# A nanobody against a cupredoxin domain protein

The target is a cupredoxin domain-containing protein from Planktotalea arctica, possibly one domain of it: MFKPVIFSLAAFAASLATSASAAEHEILFVEGGFFPAVTYLAAGDVVTFTNLTDSTVEAEAGDESWQTGQLNVNATYTLTVTAATGLAFAYATDPEKSGALSFDPAPINN

The starting nanobody, numbered sequentially rather than by an antibody scheme: QVQLVESGGGLVQAGGSLRLSCAASGSIGSLNVRGWYRQAPGKQRELVAAIISGGDTYYADSVKGRFTLSRDNAKNTVYLQMNSLKPEDTAVYYCNVQDDGNYWGQGTQVTVSS

Computed backbone of the complex, before any changes:
Amino acid sequence: MFKPVIFSLAAFAASLATSASAAEHEILFVEGGFFPAVTYLAAGDVVTFTNLTDSTVEAEAGDESWQTGQLNVNATYTLTVTAATGLAFAYATDPEKSGALSFDPAPINN
Amino acid sequence: QVQLVESGGGLVQAGGSLRLSCAASGSIGSLNVRGWYRQAPGKQRELVAAIISGGDTYYADSVKGRFTLSRDNAKNTVYLQMNSLKPEDTAVYYCNVQDDGNYWGQGTQVTVSS
């Protein structure tokens, strides 16, 4: 006794081929560290650092792949992120004030 | 050129609330930071709260959980809701917009009595 044969057409998985545009991200130097503390992004994205403290600051990647140089109050620095970009970074003068870039998906929040 | 107009300061008893407003005129660049600073007598100006273009908000530890920064893009205005006010919140509050330029309001006095 055969069960009825249902011919399933293969579901076309339309791959959503999205053209990746470079996203722009902002990281602030603030009293106590960086804001946001973790920035979720992709290679090819651009990060702009802005000094909102009351003194000259500098950020350095822990692997020395990049640094902002000294930023006067309100000055900015723009980093283009690549697959080789160091993800951990900190204040040059205070390594405990640290931040991170992440290629992981952002947590559930918008 | 951006001009900022602050309002909402005043005298309030400890535990009370105030809402500051900062309306901007002129064009603000799409990549911008908007926020509030405060300066108490004899102290340096300190960042209180900031909102980045993507909508994330930063709060100084001294105000986190009590203050809320919000933005109304249609009115080109940011708001600082200040709840559970303490005497140590007494200061002149300045709004700020930073894009290609750096713009400040004239300041609004907040006085919290014990």

Every structure and binding outcome here is a computed prediction, and nothing has been measured.

## CDR2 and the target's F35 loop

Trial 1. The binder's I52, in CDR2, rests against the target's E26, L28 and P36. Does I52L favour or disfavour binding?

Prediction: It favours binding, and this variant becomes the current lead. Leucine keeps those contacts and adds the target's F35. Branching farther from the backbone than isoleucine, it probably fits this largely hydrophobic patch better.

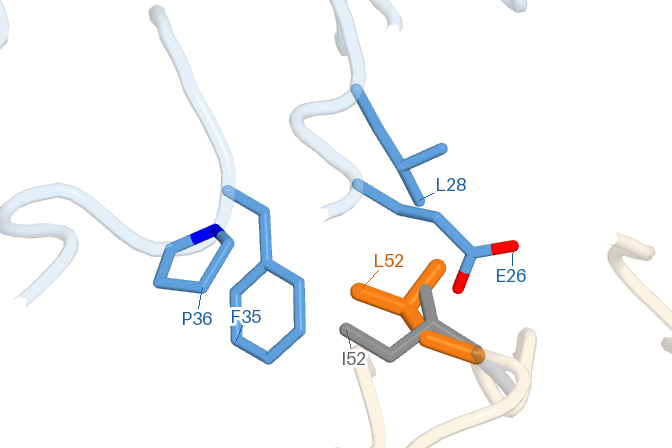
I52L near the target's E26, L28, F35 and P36, with the old side chain gray, the new one orange and target residues blue. Only one of the repeated predictions is pictured each time, with dashes for its possible hydrogen bonds; the text follows the consensus of the predictions, so the two can differ.

Trial 2. The binder's L52 lies on that patch, while its CDR2 neighbour Y58 covers the target's V30 and F35. What does L52T+Y58F do to affinity?

Prediction: It lowers it sharply, and no reliable complex emerges. Threonine offers less hydrophobic surface and phenylalanine lacks tyrosine's hydroxyl, so either change could be responsible.

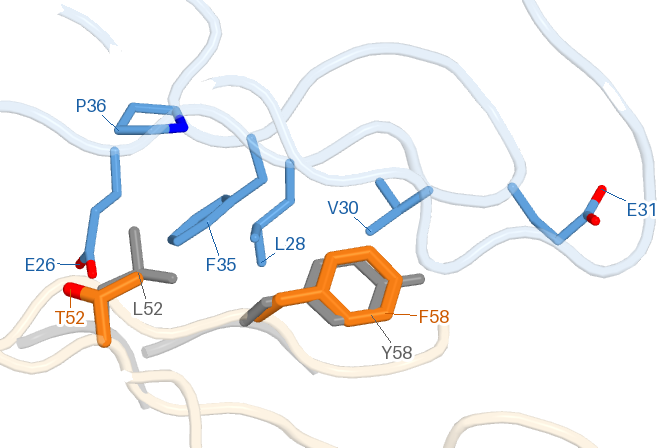
L52T+Y58F on the current lead's pose, near target L28, V30, F35 and P36.

Trial 3. The binder's Y58 contacts target V30 and F35, and N102 in CDR3 grazes target N74. Does Y58D+N102A send binding up, down or leave it flat?

Prediction: Far down, with no dependable placement on the target. A short, charged aspartate seems a poor partner for two nonpolar side chains, although N102A may contribute.

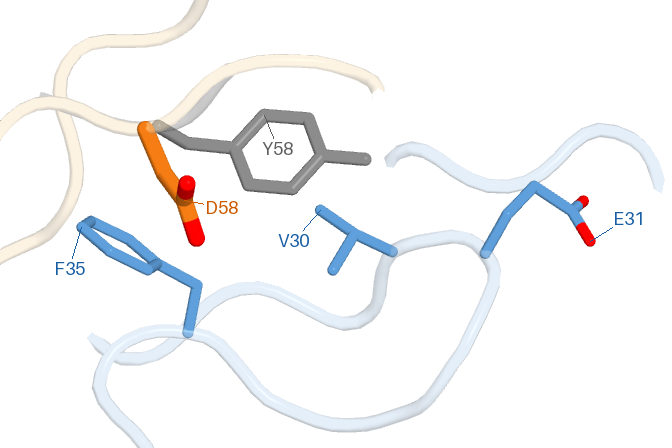
Y58D on the current lead's pose, near target V30, E31 and F35.

Trial 4. In CDR2, S53 hydrogen-bonds to target E26 through both backbone and side chain, and Y58 leans on target V30 and F35. Does S53T+Y58R sacrifice binding strength?

Prediction: Yes, a great deal, and the binding arrangement becomes uncertain. Arginine puts a flexible, charged chain where a ring was, while threonine's extra methyl might disturb the bonds to E26. The two effects cannot be separated.

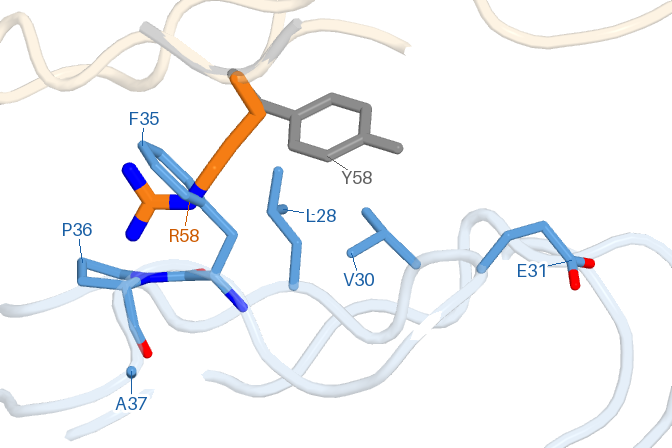
Y58R on the current lead's pose, near target V30, E31 and F35.

Trial 5. The binder's Y58 meets hydrophobic partners in target V30 and F35. Would swapping the current lead for the Y58L variant improve the design?

Prediction: No, it is a major setback, with no convincing docked structure. Because this change stands alone, it suggests that hydrophobicity is not enough here. Tyrosine's flat ring, reach or hydroxyl may be needed.

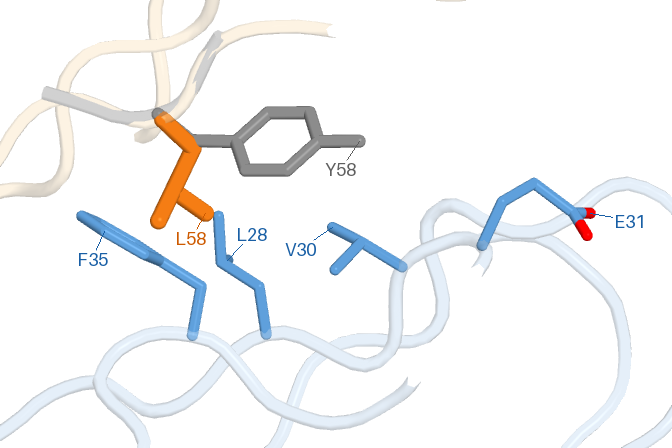
Y58L on the current lead's pose, near target L28, V30 and F35.

Trial 6. The binder's L52 nestles among target E26, L28, F35 and P36. With L52F, does the binder become less sticky?

Prediction: Yes, much less sticky, and its position on the target is unresolved. A rigid phenyl ring is probably too bulky for the space that leucine fills.

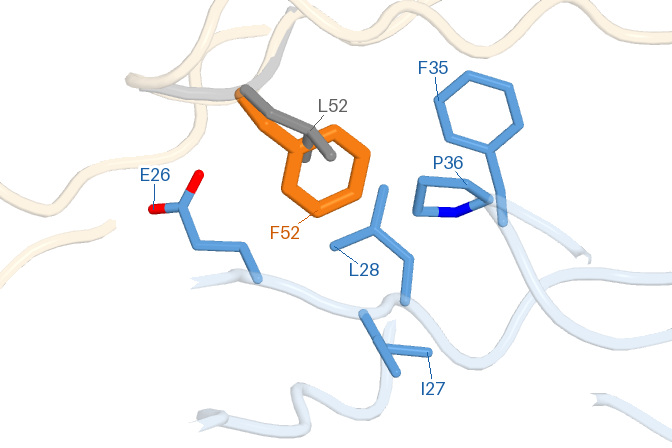
L52F on the current lead's pose, near target E26, L28, F35 and P36.

## Contacts across the three binding loops

Trial 7. T57 in CDR2 brushes target F35, and N102 in CDR3 brushes target N74. Does T57D+N102T favour or disfavour binding?

Prediction: It strongly disfavours binding, leaving no trustworthy complex. Such light contacts do not explain so large a loss. A negative charge near F35, on an already acidic surface, is one possible cause, but neither change is tested alone.

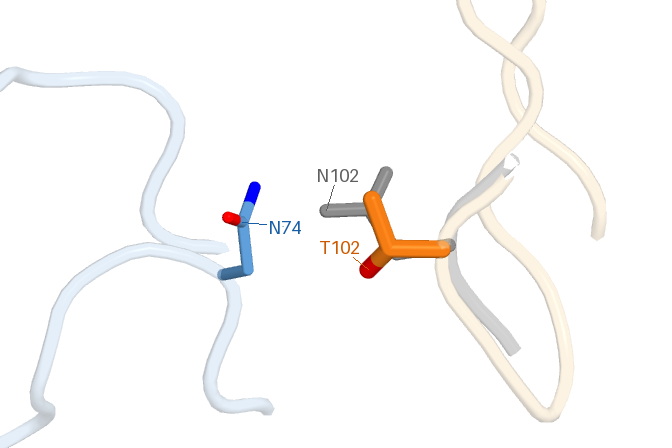
N102T on the current lead's pose, near target N74.

Trial 8. L31 in CDR1 rests on target E26, and Y58 on target V30 and F35. What does L31N+Y58M do to affinity?

Prediction: It lowers it greatly, and the binder finds no well-defined position. Methionine, like leucine, may be unable to stand in for the tyrosine ring, though a polar residue at position 31 could also cost something.

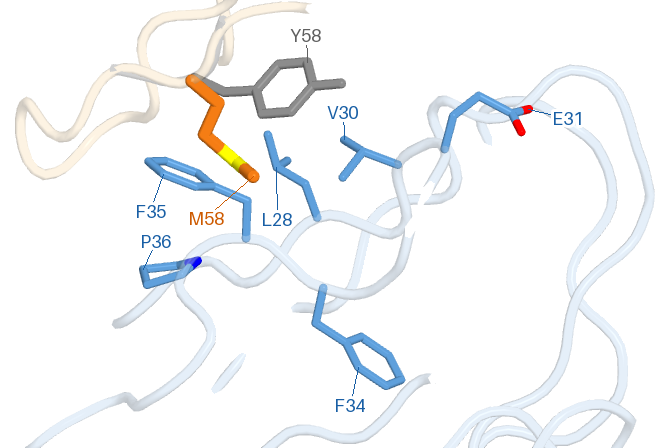
Y58M on the current lead's pose, near target V30, F35 and P36.

Trial 9. V33 in CDR1 sits against target L28. Is binding up, down or flat with V33Y?

Prediction: Steeply down, with no credible bound structure. Valine makes a compact hydrophobic contact, and the much larger tyrosine probably crowds the interface.

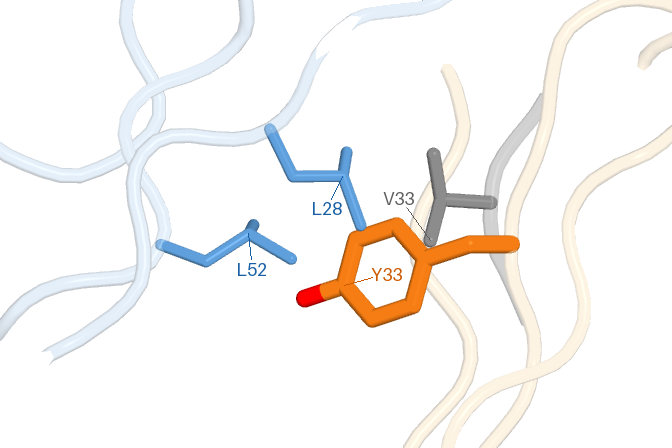
V33Y near the target's L28 and L52.

Trial 10. N32 in CDR1 makes a backbone hydrogen bond to target E26, while the binder's N102 just reaches target N74. Does N32G+N102T sacrifice binding strength?

Prediction: Yes, strength is sacrificed. G32 makes no lasting target contact, the binder's L52 loses touch with E26, and T102 still skims N74. Glycine may loosen CDR1, although the pair leaves the cause open. A bound structure survives with N102T here, which casts suspicion on T57D in trial 7.

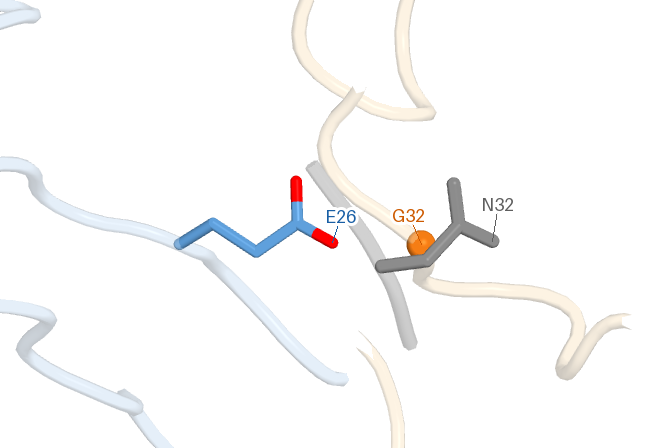
N32G near the target's E26.

Trial 11. R34 in CDR1 has no consistent target contact, and Q98 in CDR3 hydrogen-bonds to the backbone of target N74. Would the R34M+Q98A variant improve on the current lead?

Prediction: No, it is a severe setback, and the complex cannot be placed with confidence. Alanine cannot supply that side-chain hydrogen bond, and methionine removes a positive charge facing an acidic target. Either loss might matter.

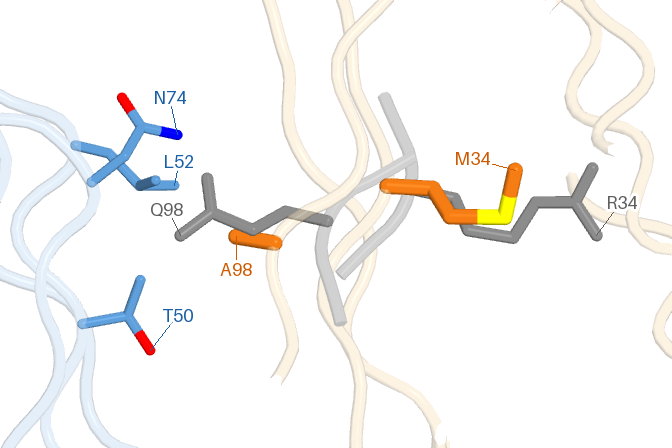
R34M+Q98A near the target's T50, L52 and N74.

Trial 12. The binder's L31 lies against target E26. With L31V, does the binder become less sticky?

Prediction: No, it is about equally sticky, and the current lead stays. Valine keeps the E26 contact and also meets target E24 and T48. This position seems to tolerate a smaller hydrophobic residue, but extra contacts bring no evident gain.

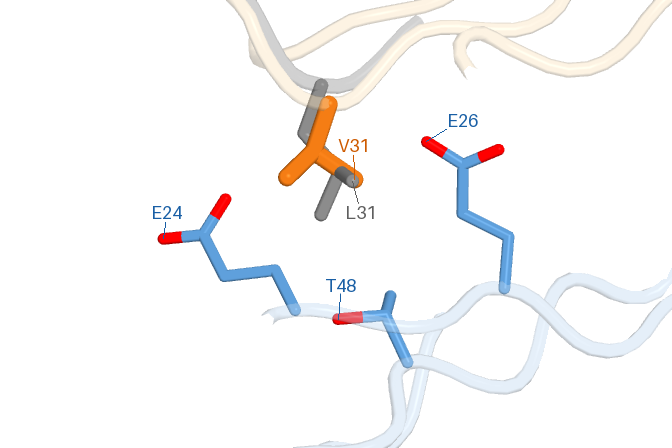
L31V near the target's E24, E26 and T48.

Trial 13. The binder's Y58 spans target V30 and F35. Does Y58I favour or disfavour binding?

Prediction: It heavily disfavours binding, and no reliable arrangement remains. As with leucine, a branched aliphatic side chain apparently cannot reproduce the way tyrosine lies against this loop.

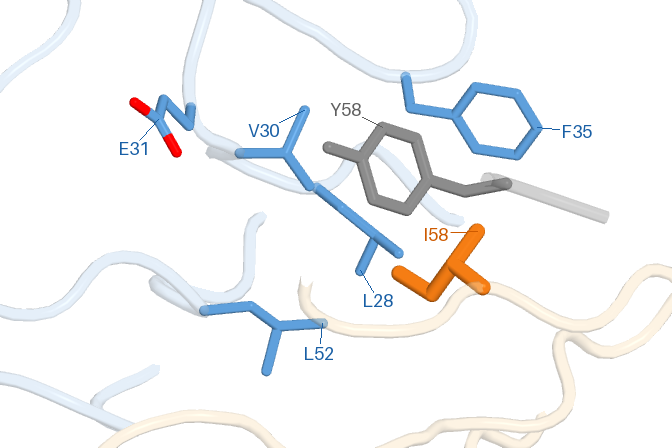
Y58I on the current lead's pose, near target L28, V30 and F35.

## Around the target's N74 and F35

Trial 14. The binder's Q98 forms a hydrogen bond with the backbone of target N74. What does Q98E do to affinity?

Prediction: It lowers it. The hydrogen bond disappears, and E98 only grazes target T50 and N74. Glutamate has nearly glutamine's shape, so the likely cause is the replacement of a neutral amide with a negative group that cannot donate a hydrogen bond.

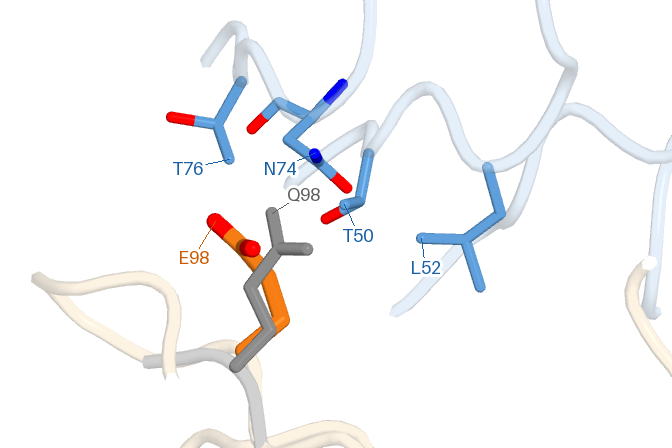
Q98E near the target's T50, L52, N74 and T76.

Trial 15. The binder's T57 lightly touches target F35, and Q98 bonds to the backbone of target N74. Is binding up, down or flat with T57I+Q98N?

Prediction: Up, and this variant becomes the current lead. I57 still only brushes F35, while N98 rests against N74 without the hydrogen bond. The binder's R34 now forms a salt bridge with target E26 and presses on the target's L52. Meanwhile, the binder's L31 and L52 lose their contacts with E26, and N32 loses its backbone bond to it.

The interface seems to resettle, perhaps because the shorter amide gives R34 room, and the salt bridge may outweigh the losses. Neither change can take the credit alone.

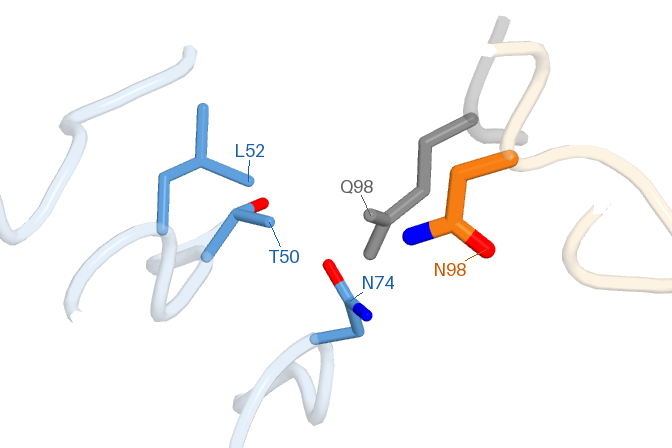
Q98N near the target's T50, L52 and N74.

Trial 16. In the current lead, the binder's L52 sits on target L28 and F35. Does L52A sacrifice binding strength?

Prediction: Yes, strength is sacrificed, so leucine stays. Alanine still touches both residues, but its lone methyl presumably buries less of their hydrophobic surface.

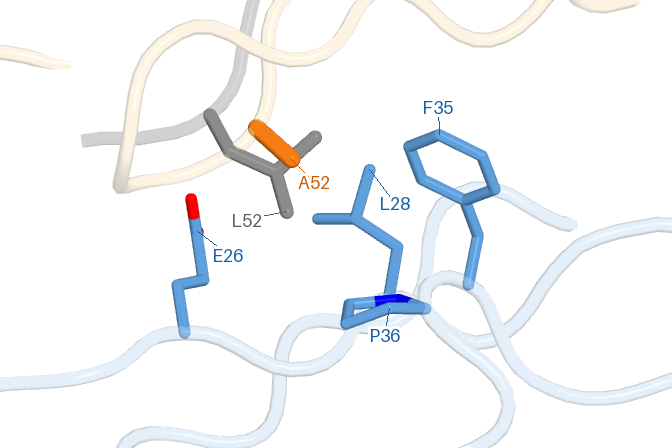
L52A near the target's E26, L28, F35 and P36.

## What this target wants from a binder

The best design overall carries I52L+T57I+Q98N. It is predicted to bind far better than the starting nanobody, with moderate confidence in its modelled interface.

Its sequence: QVQLVESGGGLVQAGGSLRLSCAASGSIGSLNVRGWYRQAPGKQRELVAAILSGGDIYYADSVKGRFTLSRDNAKNTVYLQMNSLKPEDTAVYYCNVNDDGNYWGQGTQVTVSS

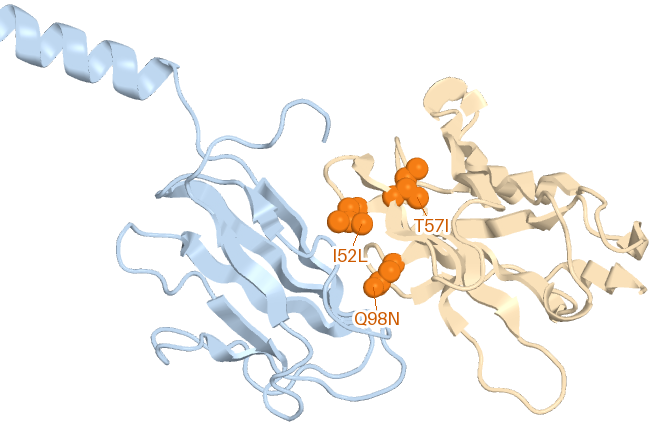
The whole final complex, with the target pale blue, the binder pale orange and side chains that differ from the start as orange spheres.

The predictions favour a close-fitting CDR2 over the target's hydrophobic L28, V30 and F35. Binder position 52 does best with leucine: isoleucine and alanine fare worse, and phenylalanine far worse. Position 58 should keep tyrosine. Every variant replacing it fares much worse, although only leucine and isoleucine are tested alone, so the role of its hydroxyl remains open.

Around that core, the predictions favour meeting target E26 with a salt bridge from binder R34 and a backbone hydrogen bond from binder S53. R34 and the framework residue L47 also cover the target's L52. Opposite target N74, a neutral amide suits binder position 98, with asparagine doing best in combination with I57. Binder position 31 appears more forgiving, accepting valine or leucine.

The changes to avoid, on these predictions, are large rings at binder positions 33 and 52, aliphatic substitutes for Y58, and glutamate at 98. Aspartate at 57 or 58 and glycine at 32 are also suspect, though each appears only alongside another change.